The starting design is a 124-residue nanobody modelled against the divalent-cation tolerance protein CutA from Thermosporothrix. All the structures and outcomes here are computed, and none has been measured.

CutA target: MSEYIVVVTTVDSEDVAKAIARKLVEQHLAACVHLFPIQSVYRWEGKQEEDNEWRLEAKTRRELYPRVEKAIVESHPYSCAQVTVLPIVAGKKEYLDWIEAETR

Starting nanobody: QVQLQESGGGLVQAGGSLRLSCAASGRTFSSYNMGWFRQAPGKEREFVAAVVATAGIAYYADSVKGRFTISRDNAKNTVFLQMNSLKPEDTAVYYCAGQERGRGLGRSENYQYWGKGTQVTVSS

The two are predicted to dock like this:
């Protein structure tokens, strides 16, 4: 399992997405958070829904995942927010070292 | 099941301050996102500020950023809106609202529980 990960969450407001991203970086829980708009299609309470959302991708160390998850959930307006992990299977050494240095 | 009661409204001169309170009764206050909305005569109800459940992270309409502060006290089941540097355009009925955690934090149609409102009048 990679020592470095991308933690993914989504939310339906740019302002909320920015606030979560800033919190993660300010608390050294992520070195970088990418934010971008997405269109989502999903099922909820027996219905198919379509929404515009903002996707956050937080670059961090795998060992920080429990703290990152807690920080996201505490800040998130959804009752069942996506908080999922994608492994960084390879990366440029300087970039991975930077993630390490900024998440201490 | 949740009842909301605002207080603290009144008449204030421009540049002044007011602190609104919203007391919640009923079930689990800490599990709701809480917001303040306002409605001036002849206008649609507009978002002012919201604070998410438990952590107290706050979000603001652009027109009030830097002047207003929303907060919550889960032990007292109370939401506050500190309004500083008030302007005549802040004159409105202010409503406290509660949302079971979900989408549309800044959209009034996504809030299930509403207070009756408190009048804020800012004179020039």
């Amino acid at each position: 399992m990679s020592e470095y990960i991308v933690v993914v969450t989504t939310v339906d407001s740019e302002d909320v997405a920015k606030a979560i991203a800033r919190k993660l970086v300010e608390q050294h829980l992520a070195a970088c958070v990418h934010l971008f708009p997405i269109q989502s299609v999903y099922r909820w309470e027996g219905k198919q829904e379509e929404d515009n959302e903002w996707r956050l991708e937080a670059k961090t160390r795998r060992e920080l995942y429990p703290r990152v998850e807690k920080a996201i959930v505490e800040s998130h307006p959804y009752s069942c927010a996506q908080v999922t992990v994608l492994p960084i299977v390879a990366g440029k050494k300087e970039y991975l070292d930077w993630i390490e240095a900024e998440t201490r | 099941q949740v009842q909301l009661q605002e207080s603290g409204g009144g008449l204030v001169q421009a540049g002044g301050s007011l602190r609104l309170s919203c007391a919640a009764s009923g079930r689990t206050f800490s599990s709701y996102n809480m917001g303040w909305f306002r409605q001036a005569p002849g206008k649609e109800r507009e978002f002012v500020a919201a604070v998410v459940a438990t952590a107290g992270i706050a979000y603001y309409a652009d027109s009030v950023k830097g002047r207003f502060t929303i907060s919550r006290d889960n032990a007292k089941n109370t939401v506050f809106l500190q309004m500083n540097s008030l302007k005549p355009e802040d004159t409105a009925v202010y409503y406290c609202a509660g949302q079971e955690r979900g989408r549309g934090l800044g959209r009034s149609e996504n809030y299930q529980y509403w207070g009756k409102g408190t009048q804020v009048t800012v004179s020039s």

Numbering runs sequentially along each chain, without an antibody scheme. The nanobody sits over the target's Pro77 loop and nearby helices. From CDR1, Asn33 packs against that proline and hydrogen-bonds to its backbone. CDR2 lays Val52, Ala55 and Ile57 along target residues Glu74 to Pro77, with Tyr59 on target Val16 and Ala19. CDR3 follows the Pro77 loop and reaches acidic residues beyond it.

## Trial 1: position 103

The CDR3 mutation p.Arg103Asn scores below the starting design. Arg103 forms salt bridges with target Asp51 and Glu53 and hydrogen-bonds to target Tyr42 and Tyr78. Asparagine is neutral and much shorter, so it probably cannot serve this acidic patch. The variant has no reliable pose, leaving its own contacts unknown.

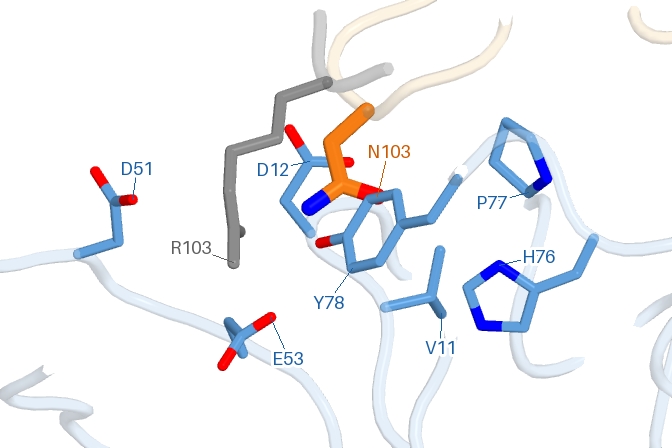
p.Arg103Asn is laid onto the earlier pose near target Asp51, Glu53 and Tyr78, with the old side chain gray, the new one orange and target residues blue. Dashes in these pictures mark polar contacts in a single prediction; only those that persist from model to model count as bonds in the text.

## Trial 2: positions 57 and 107

With p.Ile57Val/p.Arg107Asn, predicted binding is weaker. In the parent, still the starting design, Ile57 of CDR2 rests on target Ser75, while Arg107 of CDR3 only grazes target Asp12. Less packing or less positive charge could be responsible, but the mutations come together and the variant cannot be placed with confidence.

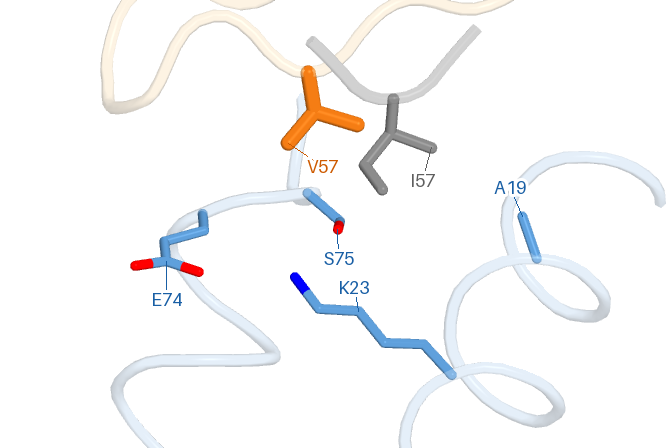
p.Ile57Val is shown with target Ala19, Lys23, Glu74 and Ser75.

## Trial 3: position 101

Introducing p.Arg101Ala in CDR3 makes predicted affinity fall. The arginine hydrogen-bonds to the backbone of target Val73 and His76 and lies against target Ser79. Alanine has no side-chain donor, which may cost this arrangement an anchor, though the variant's pose is too uncertain to tell.

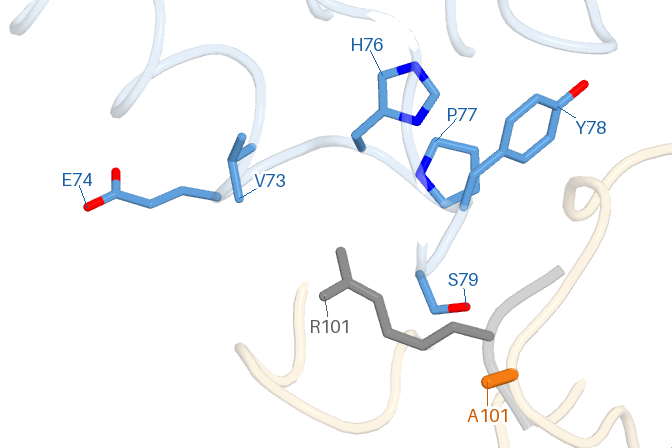
p.Arg101Ala is shown with target Val73, His76 and Ser79.

## Trial 4: positions 59 and 106

For p.Tyr59Ser/p.Gly106Ser, predicted binding is much stronger, and this variant becomes the parent. Ser59 in CDR2 gives up the tyrosine's packing on target Val16 and Ala19 and hydrogen-bonds to target Ser13. Ser106 in CDR3 brushes target Asp12, where the glycine had no lasting contact.

The nanobody also resettles. Its Ile57 takes over the Val16 and Ala19 surface, and its Tyr60 backbone hydrogen-bonds to target Asp15. Binder Val52 leaves target Ser75, Ala55 leaves target Glu74, and Gly102 loses its backbone bond to target Pro77. Removing the bulky ring may let CDR2 seat better, but neither serine is tested alone.

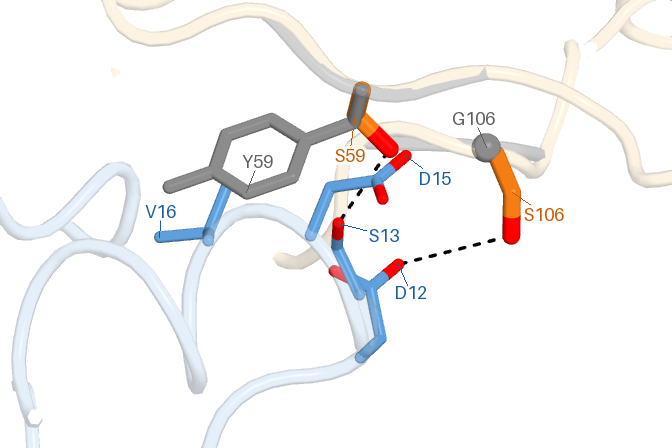
p.Tyr59Ser/p.Gly106Ser is shown with the old binder laid onto the new pose, beside target Asp12, Ser13, Asp15 and Val16.

## Trial 5: position 99

The mutation p.Gln99Asp is predicted to stabilize the complex and is carried forward with both serines. Gln99, early in CDR3, only skims target Pro77, and the aspartate makes no persistent target contact. Elsewhere, binder Arg101 gains a salt bridge with target Glu45 and a backbone hydrogen bond to target Ser79, while Arg103 loses its bridge to target Glu53. The benefit looks indirect, perhaps through the shape of this arginine-rich loop.

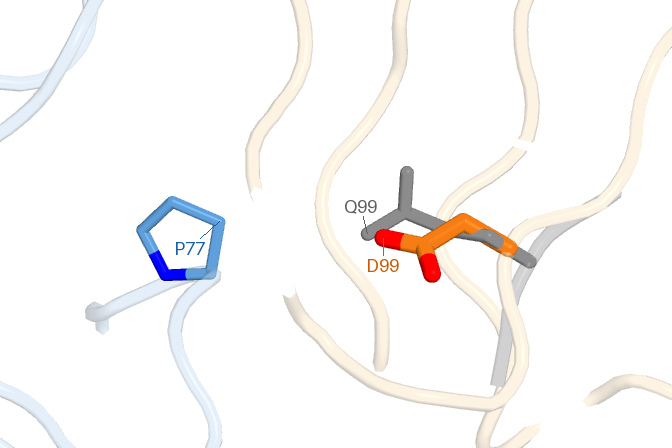
p.Gln99Asp is shown with target Pro77.

## Trial 6: position 101

With p.Arg101Gly, predicted affinity is essentially unchanged, and the parent stays. The bridge to target Glu45 and the backbone bond to target Ser79 give way to a faint touch on Ser79. Meanwhile, binder Arg103 picks up target Glu53 and Tyr78, which may compensate. Unlike alanine in the starting design, glycine is tolerated here, though both the pose and the replacement differ.

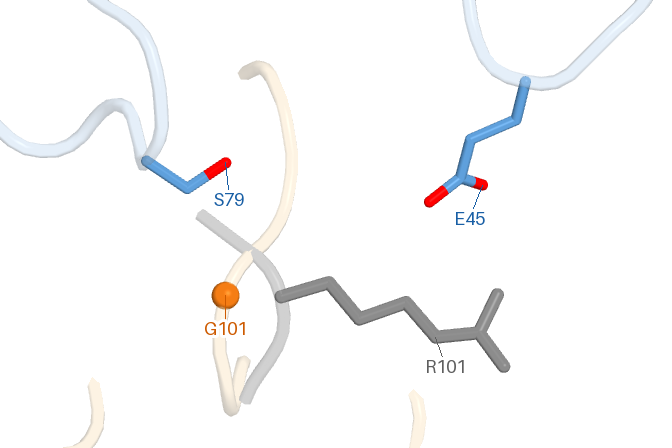
p.Arg101Gly is shown with target Glu45 and Ser79.

## Trial 7: position 110

The modelled interface deteriorates with p.Asn110Ile. Both side chains at this CDR3 position sit just within reach of target Asp12, and binder Thr54 actually gains a hydrogen bond to the target Glu74 backbone. The contacts do not explain the loss, although a hydrophobic group may be a poor neighbour for a carboxylate.

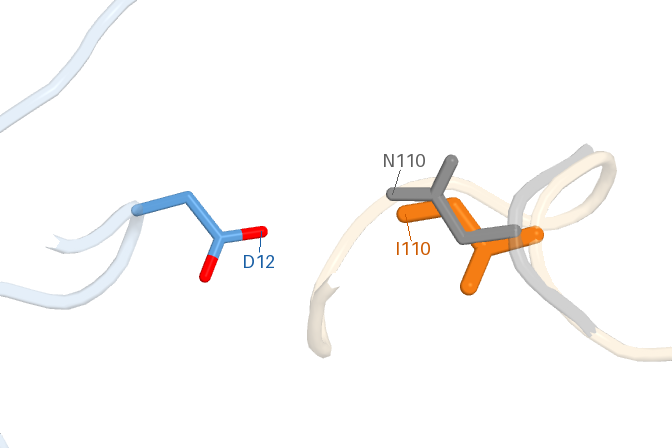
p.Asn110Ile is shown with target Asp12.

## Trial 8: position 105

The CDR3 mutation p.Leu105Phe scores far below the parent. Like leucine, phenylalanine packs on target Pro77 and makes a backbone hydrogen bond to target Asp12, and it also reaches target Val16. However, binder Arg107 loses its hydrogen bond to the target Glu50 backbone. The rigid ring may be too large for the site and shift the loop, so extra contact need not mean a better fit.

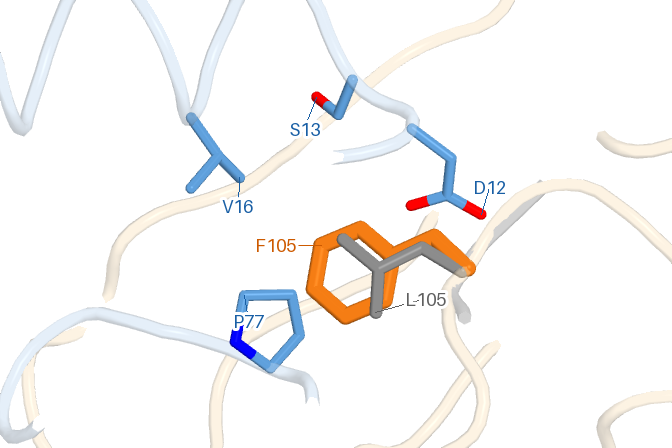
p.Leu105Phe is shown with target Asp12, Val16 and Pro77.

## Trial 9: positions 52 and 107

The pair p.Val52Ile/p.Arg107Gly is predicted to destabilize the complex. Ile52 in CDR2 extends the valine's packing from target Pro77 to Ser75, and binder Thr54 gains a bond to the target Glu74 backbone. Gly107 forfeits the arginine's salt bridges with target Glu49 and Asp51 and its hydrogen bond to the Glu50 backbone. Leaving that acidic strand unpaired is a plausible cause, but the isoleucine may contribute.

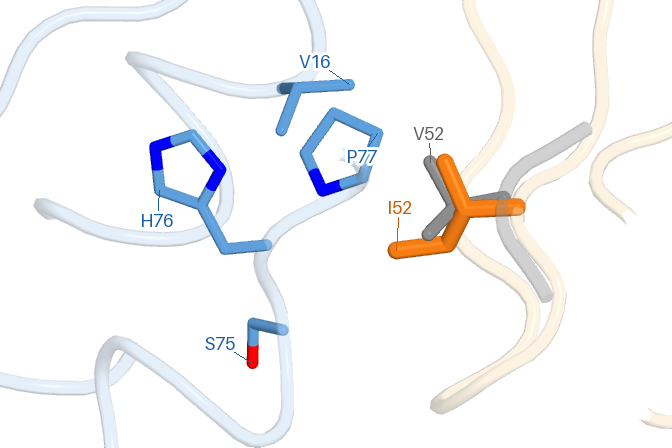
p.Val52Ile is shown with target Ser75, His76 and Pro77.

## Trial 10: positions 52 and 102

Predicted affinity falls sharply with p.Val52Ile/p.Gly102Leu. Ile52 again covers target Ser75 and Pro77, and Thr54 again reaches the target Glu74 backbone. In CDR3, Leu102 loses the glycine's backbone-to-backbone hydrogen bond with target Ser79 and makes only glancing contact with target Trp44. Binder Asn33 also stops packing on Pro77. Added bulk may disturb the fit around this loop, though the blame cannot be divided.

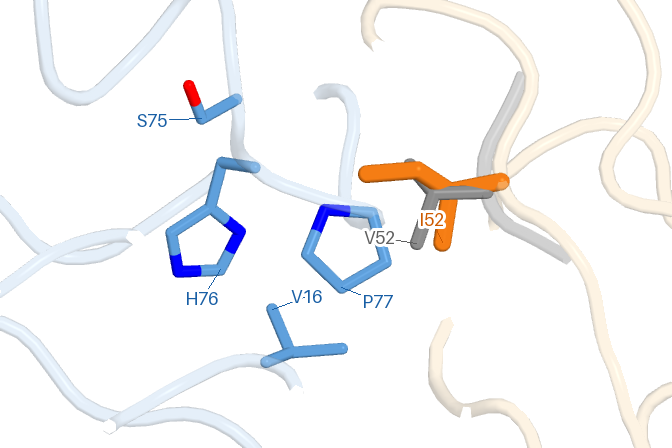
p.Val52Ile is shown beside target Val16, Ser75 and Pro77.

## Trial 11: positions 33 and 107

Combining p.Asn33Lys/p.Arg107Lys leaves predicted binding much weaker. Lys33 in CDR1 loses both the asparagine's packing on target Pro77 and its hydrogen bond to that residue's backbone. Lys107 retains target Asp51 and the Glu50 backbone but drops Glu49, perhaps because an amine spans fewer partners than a guanidinium group. Either loss could matter.

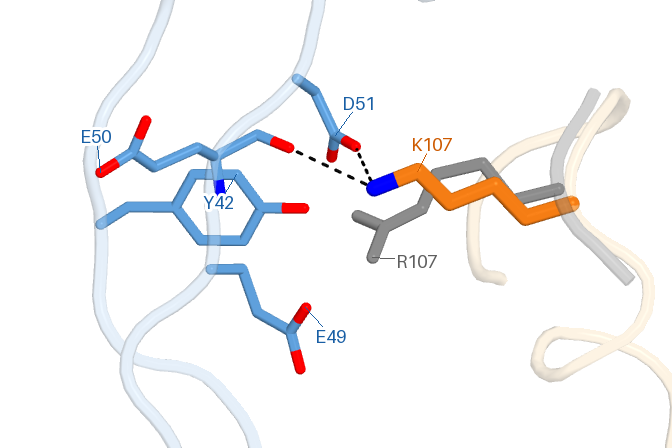
p.Arg107Lys is shown with target Glu49, Glu50 and Asp51.

## Trial 12: positions 101 and 105

With p.Arg101Ile/p.Leu105Phe, the modelled interface deteriorates badly. Ile101 keeps the backbone bond to target Ser79 but cannot pair with target Glu45. Phe105 again adds target Val16 to its contacts, and binder Ser106 loses a hydrogen bond to target Asp12. Phenylalanine alone causes a large drop, so this says little about isoleucine.

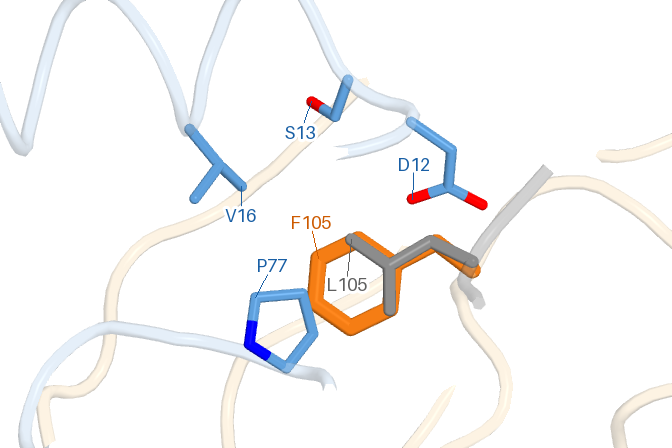
p.Leu105Phe is shown beside target Asp12, Ser13, Val16 and Pro77.

## Trial 13: position 102

On its own, p.Gly102Asn scores below the parent. The backbone bond to target Ser79 survives, and binder Arg103 gains a hydrogen bond to target Tyr78, but Arg107 lets go of the target Glu50 backbone. Glycine may allow a loop shape or close approach that a side chain hinders.

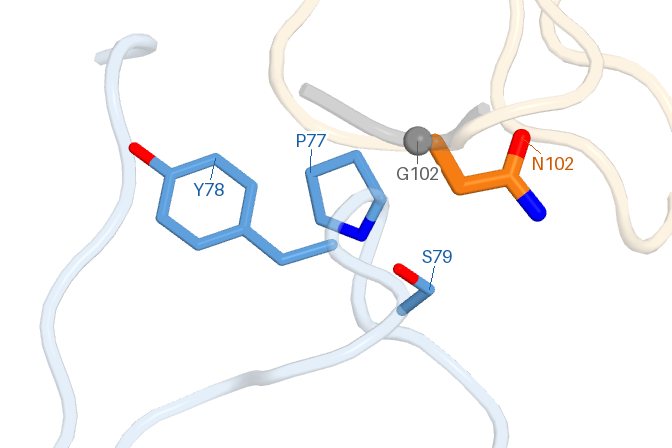
p.Gly102Asn is shown with target Pro77, Tyr78 and Ser79.

## Trial 14: position 52

After p.Val52Thr, predicted binding is about the same, and the parent is retained. Threonine has nearly valine's shape and packs on target Pro77 just as it does, while binder Arg103 adds contacts with target Glu53 and Tyr78. Shape may count for more here than strict hydrophobicity.

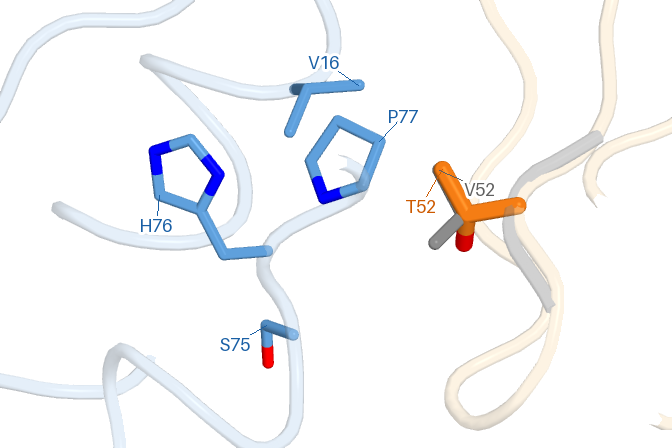
p.Val52Thr is shown with target Ser75, His76 and Pro77.

## Trial 15: positions 102 and 105

The combination p.Gly102Met/p.Leu105Phe is predicted to destabilize the complex substantially. Met102 keeps the backbone bond to target Ser79 and adds packing from Pro77 to Ser79. Phe105 again reaches target Val16, and Arg103 gains target Glu53 and Tyr78. Against this, binder Ser106 loses its hydrogen bonds to target Asp12. Phenylalanine could account for the drop, and methionine's extra packing does not rescue it.

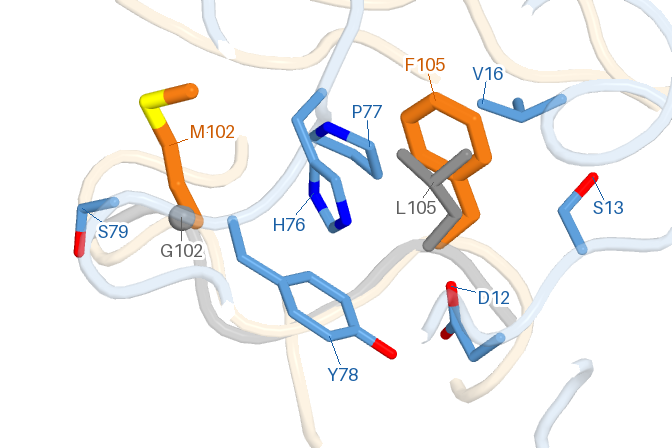
p.Gly102Met/p.Leu105Phe is shown with target Asp12, Val16, Pro77, Tyr78 and Ser79.

## Trial 16: positions 52 and 103

For p.Val52Leu/p.Arg103Val, predicted affinity falls steeply. Leu52 touches target Val16 as well as Pro77, and Thr54 gains the bond to the target Glu74 backbone. Val103 loses the arginine's packing on target Trp44 and its salt bridge with Glu49, and only brushes target Tyr78. This echoes trial 1 and suggests a need for a long, positive side chain, although leucine's share is unknown.

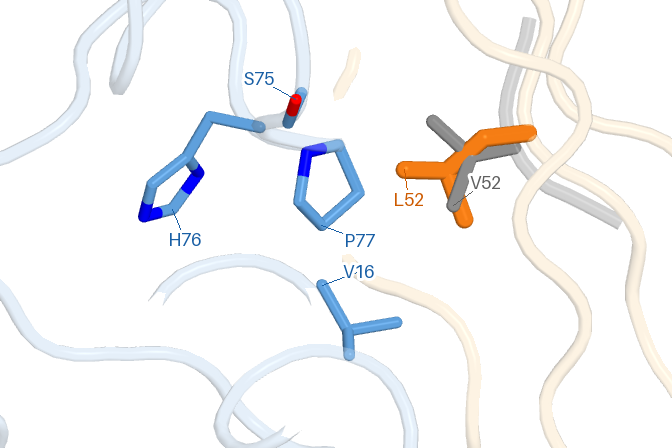
p.Val52Leu is shown with target Val16, Ser75 and Pro77.

## The resulting design and what CutA asks of it

The best design comes from trial 5 and carries p.Tyr59Ser/p.Gln99Asp/p.Gly106Ser. It scores far above the start, with a moderately confident predicted interface.

Final nanobody: QVQLQESGGGLVQAGGSLRLSCAASGRTFSSYNMGWFRQAPGKEREFVAAVVATAGIASYADSVKGRFTISRDNAKNTVFLQMNSLKPEDTAVYYCAGDERGRGLSRSENYQYWGKGTQVTVSS

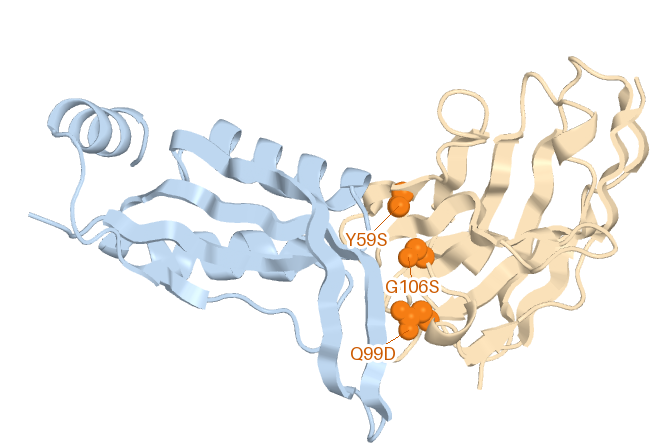
The whole final complex is shown with the target pale blue, the binder pale orange and the side chains that differ from the start as orange spheres.

The predictions favor a close fit around target Pro77, made by binder Asn33, valine or threonine at 52, and Leu105, with Gly102 pairing with the target Ser79 backbone. On the helical side, hydrophobic Ile57 covers target Val16, Ala19 and Ser75, while the framework's Tyr60 backbone and Lys65 engage target Asp15. Small polar serines at binder positions 59 and 106, supported only as a pair, hydrogen-bond to target Ser13 and Asp12.

The acidic strand appears to want long, positive side chains, with binder Arg103 on target Trp44 and Glu49, and Arg107 on Glu49 to Asp51, although 107 is never varied alone. Binder Asp99 seems to help indirectly, and Arg101 can give way to glycine in the final pose.

The models argue against phenylalanine at binder position 105, isoleucine at 110, and replacing Gly102 or Arg103. Larger residues at 52 and lysine at 33 are suspect, but are seen only alongside other mutations. On this surface, preserving the fit of CDR3 appears to matter more than adding bulk to gain contacts.